# Nanobody substitutions against a cyclic nucleotide-binding domain

The target was a bacterial cyclic nucleotide-binding domain-containing protein.

Target sequence: MEIIERTEEIKEKVKNTGIFKYIPEEDFKAVEKFINIIRFRKGETVISEGEITGGMFMVMKGKVEVIKNNVKIAELEEGEIFGESDILLNRNASATIKSAEDDTQIIYIIRGGIENLEKSNPSFTTIFYKNIAKTALTRLINLDKEYVKIMEKFQEMKQKEELSKLREKIFKSKE

Starting nanobody: DVQLQASGGGSVQAGGSLRLSCVASQNILYLNAMGWYRQVPGSQRERVALILNLLAFYAGSVEGRFTISRDNAKNSIYLQMNNLKPEDSAVYYCRAYSNEPYWGQGTQVTVSS

Structure prediction before any mutation:
Amino acid sequence: MEIIERTEEIKEKVKNTGIFKYIPEEDFKAVEKFINIIRFRKGETVISEGEITGGMFMVMKGKVEVIKNNVKIAELEEGEIFGESDILLNRNASATIKSAEDDTQIIYIIRGGIENLEKSNPSFTTIFYKNIAKTALTRLINLDKEYVKIMEKFQEMKQKEELSKLREKIFKSKE
Amino acid sequence: DVQLQASGGGSVQAGGSLRLSCVASQNILYLNAMGWYRQVPGSQRERVALILNLLAFYAGSVEGRFTISRDNAKNSIYLQMNNLKPEDSAVYYCRAYSNEPYWGQGTQVTVSS
């Protein structure tokens, strides 16, 4: 992984990524110093489950995988946010995040930078929290769907087990 | 401009420990990425560890053996190097990322068999 320097080209790309598209120019200049861009190779870890991250992340280029208990549970693409549990709930990282592609580029915003924007730009607060709420709700909806699938599979397995026990009982009674 | 002063190098036997320090002239540590690089003669500088706010990243060859940390009150970052190997022998450089890169003076680490 490498730190990408904040050239004018890179700053312009950040301004056109995700929620930053809605931030006025003057406010963006105030937060530039809190923004860091990190480049990853495929398979490199961005966040390990359980770590204190101290900020929020956004995918600027490429894709990351969300891994919990060694199971891939999601992919995040350009403009998508992660690490919000630290900012909102003061909790350690809930999952491991790994780069899914070479040249994946991640924006990292320090907690202090986010707090500064909340104070200096109330319209940012509205956009920021709305996007986080949408992300959390979307993830919850997907989790509910997966839970239903797992419960259906579990009931199918139990039914098959009971049928196997019945077949065994019948087979033994004939001999 | 940011000025960086690295120190703490020396000679140790394999399996030993050293702690490197880097003092910055300005209080920028928690706002910017900082880290440690190392270089052997004839090779490019290789990244050893980076710290950015509370995030720490390590080269695979040192993960589990080296720990980067910072102390904002002292405007300093540290590299705790444990279980040192001869392969860790190099000049170690402190670096800061801002609008442009800043480098400290190197400090020599020598690990003997």
């Amino acid at each position: 992984m490498e730190i990408i320097e904040r050239t004018e080209e890179i700053k312009e790309k950040v301004k056109n990524t995700g929620i930053f598209k809605y931030i006025p120019e003057e406010d963006f200049k105030a937060v530039e110093k809190f923004i860091n861009i990190i480049r990853f190779r495929k398979g490199e870890t961005v966040i390990s489950e359980g770590e204190i991250t101290g900020g929020m992340f956004m995918v600027m280029k490429g894709k990351v995988e969300v891994i919990k208990n060694n199971v891939k549970i999601a992919e995040l693409e350009e403009g998508e946010i992660f690490g919000e549990s630290d900012i909102l709930l003061n909790r350690n990282a809930s999952a491991t995040i790994k780069s899914a592609e070479d040249d994946t580029q991640i924006i990292y915003i320090i907690r202090g930078g986010i707090e500064n924007l909340e104070k200096s730009n109330p319209s940012f607060t509205t956009i920021f929290y709305k996007n986080i709420a949408k992300t959390a709700l979307t993830r919850l909806i997907n989790l509910d769907k997966e839970y239903v699938k797992i419960m259906e599979k579990f009931q199918e397995m139990k039914q098959k087990e009971e049928l196997s026990k019945l077949r065994e009982k019948i087979f033994k009674s004939k001999e | 401009d940011v000025q960086l002063q690295a120190s703490g190098g020396g000679s140790v036997q394999a399996g030993g420990s050293l702690r490197l320090s880097c003092v910055a002239s300005q209080n920028i540590l928690y706002l910017n990425a900082m880290g440690w690089y190392r270089q052997v003669p004839g090779s490019q500088r290789e990244r050893v560890a980076l710290i950015l706010n509370l995030l720490a990243f390590y080269a695979g060859s040192v993960e589990g053996r080296f720990t980067i940390s910072r102390d904002n009150a002292k405007n300093s970052i540290y590299l705790q190097m444990n279980n040192l190997k001869p392969e860790d022998s190099a000049v170690y450089y402190c670096r800061a990322y801002s609008n442009e890169p800043y480098w400290g003076q190197g400090t020599q680490v020598t690990v003997s068999s």

All structures and binding changes here were computed predictions, not lab measurements.

## CDR2 and its neighbours

The first design combined L55Y and F57D in the binder's CDR2 (numbered sequentially along each chain). L55 had rested against target T53, F57 and Y108, and the binder's own F57 against target M1, I38 and F40. The short version for this pair: likely better binding, so it became the baseline.

The binder shifted its pose. Y55 took over the contacts with target M1, I38 and F40, kept target F57 and Y108, and hydrogen-bonded to the backbone of target V46. D57 lay along target E2 and I3 and bonded to the I3 backbone. Tyrosine plausibly suited a hydrophobic patch with backbone exposed at its edge, though neither substitution was tested alone.

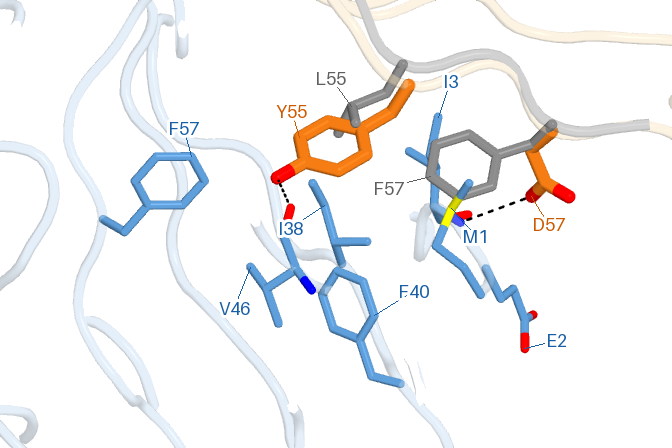
L55Y and F57D near target M1, I3, I38, F40 and V46, with the old binder laid onto the new pose, old side chains in gray, new ones in orange and target residues in blue. In every panel, a dashed line is a polar contact in that particular model; the text goes by what most predictions agree on, which may be fewer bonds.

Next came L31V in CDR1 with D57G. L31 had only grazed target I110, while D57 held its bond to target I3. Re: L31V and D57G on this binder, the prediction was looser binding, and the baseline stayed.

V31 picked up target F34 and a backbone hydrogen bond to target N36, but G57 merely brushed target M1, and binder Y30 left target G112 and N116. Glycine has no side chain and makes the backbone more flexible, so a weaker hold on the target's N-terminus may have outweighed the gains.

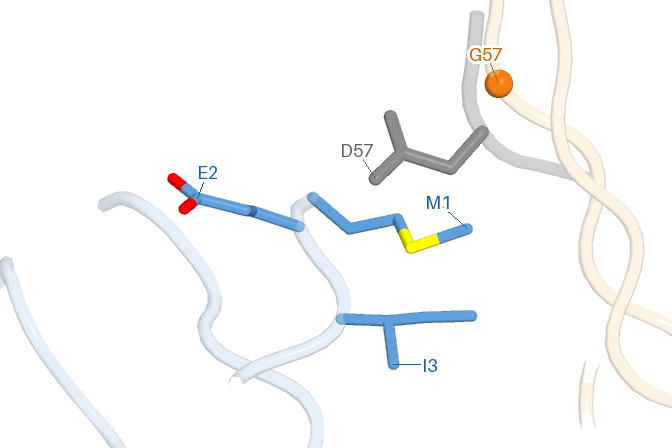
D57G beside target M1, E2 and I3.

L54Q was tried alone, replacing a leucine that leaned on target T53. There was reason to expect that it made binding stronger, and it joined the baseline.

Q54 formed hydrogen bonds to target E51 and the backbone of target T53. This loop offered polar partners that leucine could not use, which probably explained the preference for an amide.

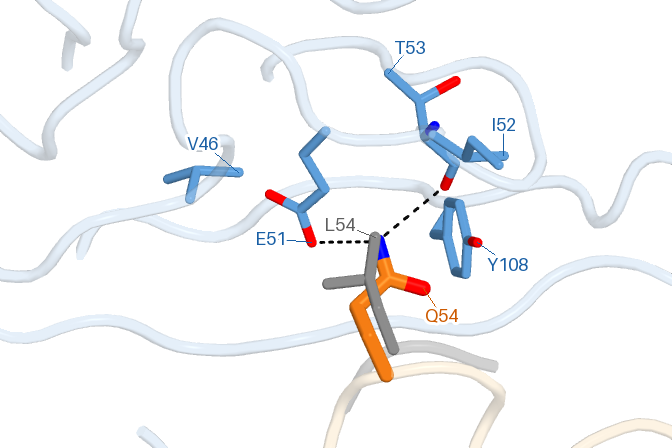
L54Q with target E51, I52, T53 and Y108.

The following design paired N53Y with N99Q in CDR3. N53 had hydrogen-bonded to target Y108 and the backbone of target G54, and N99 had touched target K33. In short, binding was likely much worse, and both were dropped.

Q99 kept the same partner. Y53 spread over target I52, T53, G54 and Y108 and bonded to the backbone of the first two, but both asparagine bonds disappeared, as did the bond from binder Q54 to target T53. The ring may have disrupted a closely fitted polar network, although N99Q could have contributed.

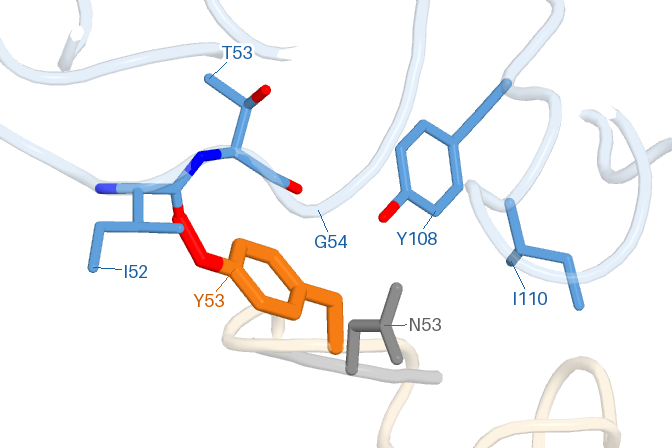
N53Y among target I52, T53, G54 and Y108.

D57Y was then combined with Y97A. D57 had bonded to the backbone of target I3, and Y97 to target E5. As for this pair, the modelled binder held the target more loosely, leaving the baseline unchanged.

Y57 still lay against target E2 and I3 but made no hydrogen bond, and A97 had no consistent contact. Either lost bond could have accounted for the decline.

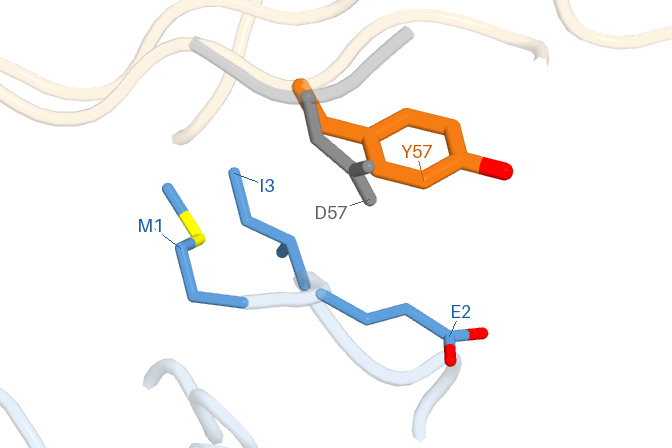
D57Y next to target M1, E2 and I3.

## Around target I3 and F34

L31H and L50W went in together. L31 had been skimming target I110, and L50 sat on target I3. There were grounds to expect stronger binding, and both substitutions were carried forward.

H31 settled against target F34, with its backbone bonded to target N36, while W50 covered target M1, E2 and I3. The broad indole plausibly made better use of the target's N-terminal segment. Valine had made the same contacts at position 31 in a poorer design, so those contacts alone did not guarantee a gain.

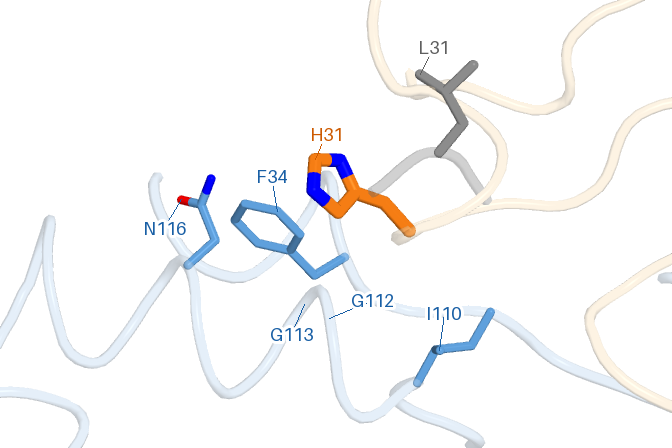
L31H with target F34, I110, G112 and G113.

A triple substitution followed: A33M, L52Y and N53W. A33 had touched target I3, L52 had nestled among target N36, I38, Y108 and I110, and N53 had bonded to target Y108. The short version for the trio: likely far worse binding, so none was kept.

The binder could no longer be placed reliably, leaving no new contacts to interpret. Enlarging three residues already against the target may have overcrowded the interface.

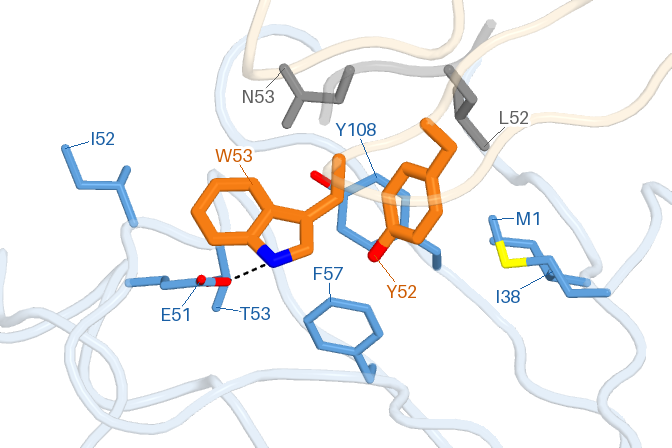
L52Y and N53W with target I38, I52, T53 and Y108.

A33R changed only the small side chain resting on target I3. Re: A33R, the binder was predicted to bind far more loosely, and alanine stayed.

R33 still reached target I3, but its positive charge lay close to target R6. Binder H31 lost target F34 and N36, and binder N32 lost its bond to target K33. Repulsion and bulk probably pushed CDR1 out of place.

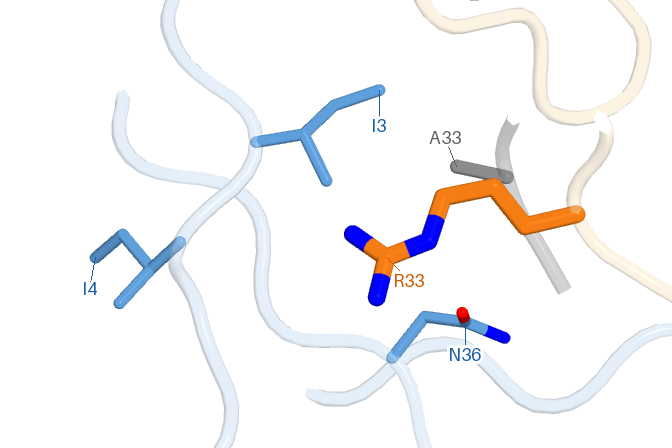
A33R near target I3, I4 and N36.

## The target's N-terminal segment and K33 to N36

Another design joined N32Y with Y97E. N32 had hydrogen-bonded to target N36 and the backbone of target K33. Y97 had lain on target I3 and E5, with a backbone bond to target R6. There was reason to expect much weaker binding, and the baseline stood.

Y32 touched target K33 without either hydrogen bond, and E97 kept only the backbone bond. A new salt bridge from binder R47 to target E2 apparently could not compensate. This design alone could not show which substitution cost more.

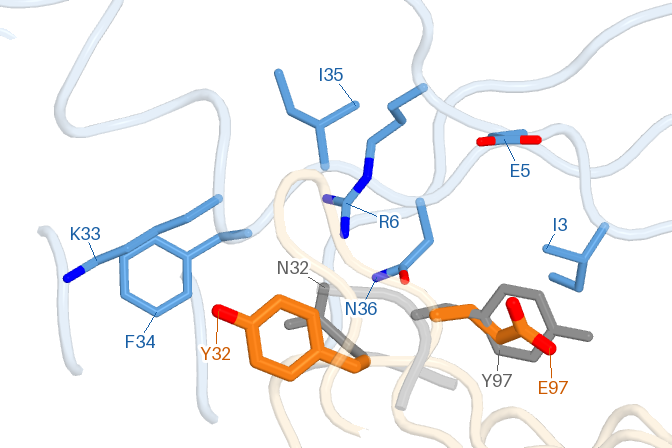
N32Y and Y97E with target I3, E5, R6, K33 and N36.

W50L, a return to the starting residue, came with A56T. W50 had spanned target M1 to I3, whereas A56 hardly reached target M1. The brief answer here: likely worse binding, so tryptophan and alanine remained.

L50 touched only target I3, T56 stayed marginal, and binder D57 lost a bond to the backbone of target M1. That supported a role for the larger ring, though a cost from threonine could not be excluded.

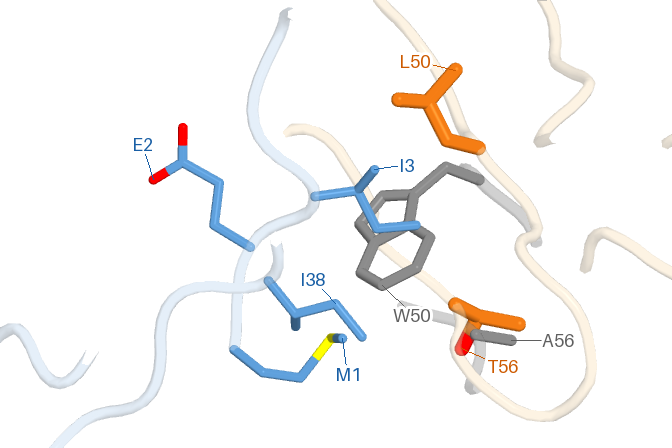
W50L and A56T beside target M1, E2, I3 and I38.

N32Y was then tested by itself, replacing the amide that bridged target K33 and N36. On this binder, it gave looser predicted binding and was not adopted.

Y32 leaned on target R6 and K33 but made neither hydrogen bond. Aromatic contact seemed a poor trade for two well-placed polar interactions.

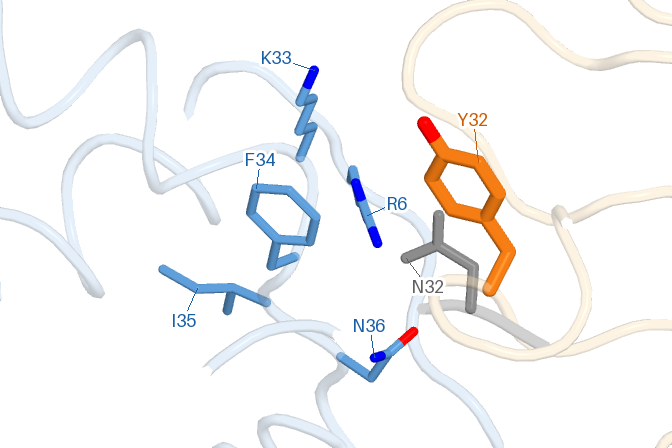
N32Y among target R6, K33, F34 and N36.

Y97E also got its own design, removing the ring that lay across target I3 and E5. The expectation was much weaker binding, so Y97 stayed.

E97 scarcely reached target R6, and bonds from binder N32 to target N36 and from binder S98 to target R6 vanished. Glutamate probably gave up useful packing while bringing negative charge near target E5. Taken singly, it was more damaging than N32Y.

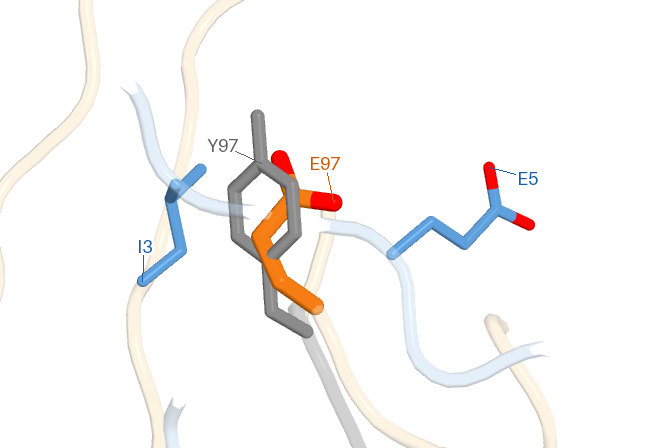
Y97E near target I3 and E5.

## Around target I110 and R6

Y30E, H31Y and R95E were introduced together. Y30 had brushed target I110, G112 and G113, H31 had contacted target F34 and N36, and R95 had formed a salt bridge with target E5. The short version for these three: likely better binding, making this the baseline.

Y31 kept the histidine's contacts and extended onto target G112 and G113. E30 remained peripheral, and E95 had no stable partner. Glycines leave a helix surface open to a flat ring, so Y31 was a plausible contributor, but it was not isolated. The gain came even though the salt bridge went and binder W50 lost target M1 and E2.

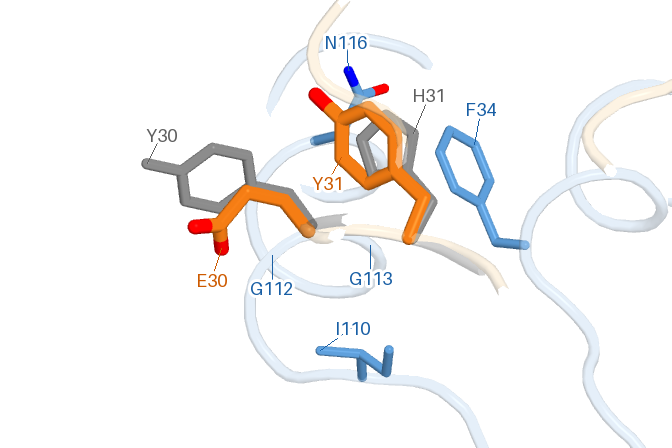
H31Y and Y30E with target F34, I110, G112 and G113.

I51Y was paired with N53A. I51 had made only glancing contact with target I3, while N53 bonded to target G54 and Y108 and rested on target I110. Re: this pair, computed binding was far looser, and both were discarded.

No dependable binding arrangement emerged. Alanine could not supply the amide's hydrogen bonds, and position 51 usually faces into a nanobody's core, where tyrosine might distort CDR2. Either could have been responsible.

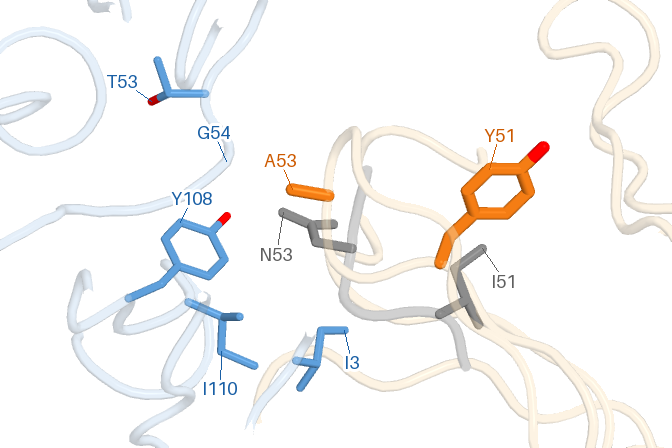
N53A and I51Y with target I3, G54, Y108 and I110.

Y97E was repeated on the updated baseline, where Y97 lay against target R6 and bonded to its backbone. There was reason to expect weaker binding, and tyrosine was retained.

E97 managed a backbone bond to target R6, but the packing went, along with binder S98's bond to that residue. The penalty was milder than before, perhaps because Y97 no longer had contacts with target I3 and E5 to lose.

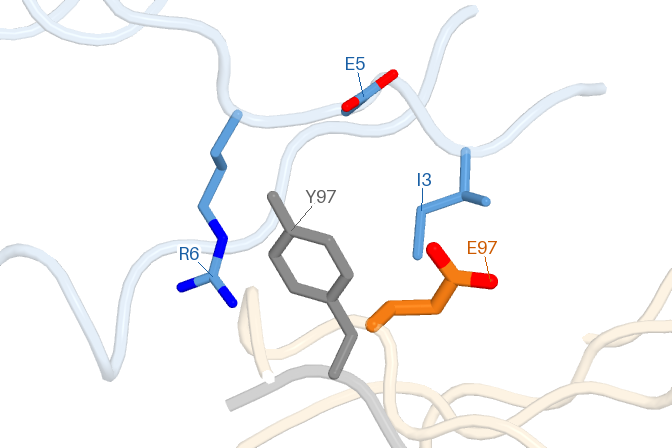
Y97E beside target I3, E5 and R6.

## The whole interface

The best design carried Y30E, L31Y, L50W, L54Q, L55Y, F57D and R95E. It had a confidently modelled interface and far better predicted binding than the start.

Final nanobody: DVQLQASGGGSVQAGGSLRLSCVASQNILEYNAMGWYRQVPGSQRERVAWILNQYADYAGSVEGRFTISRDNAKNSIYLQMNNLKPEDSAVYYCEAYSNEPYWGQGTQVTVSS

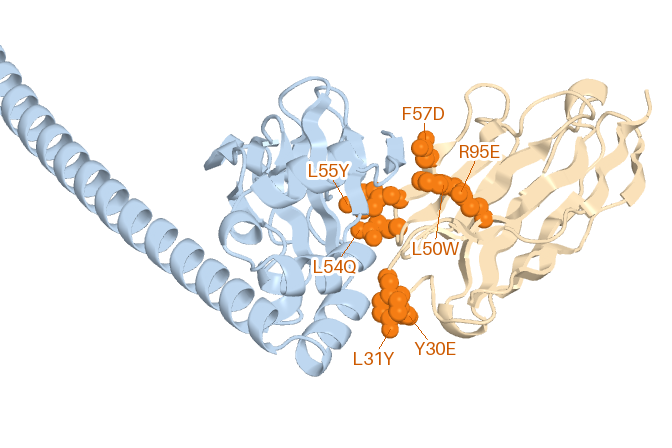
The final complex, with the target in pale blue, the binder in pale orange and side chains that differ from the start as orange spheres.

The predictions favored a CDR2 that combined hydrophobic cover with precise hydrogen bonds. Binder L52 and Y55 covered the surface around target I38 and Y108, and binder W50 sat on target I3. Amides at binder positions 53 and 54 engaged the target's T53 and G54 backbone, while binder D57 held the backbone of target I3. In the other binder loops, the preferences were an aromatic at 31, asparagine at 32, a small residue at 33 and tyrosine at 97. Single substitutions supported the choices at 32, 33, 54 and 97, while the rest were inferred from combinations.

The predictions disfavored arginine at binder position 33, tyrosine at 32 and glutamate at 97, along with every design that replaced binder N53 or D57. Large rings seemed best placed where they extended existing hydrophobic contact, and best avoided where they displaced a small residue's hydrogen bonds.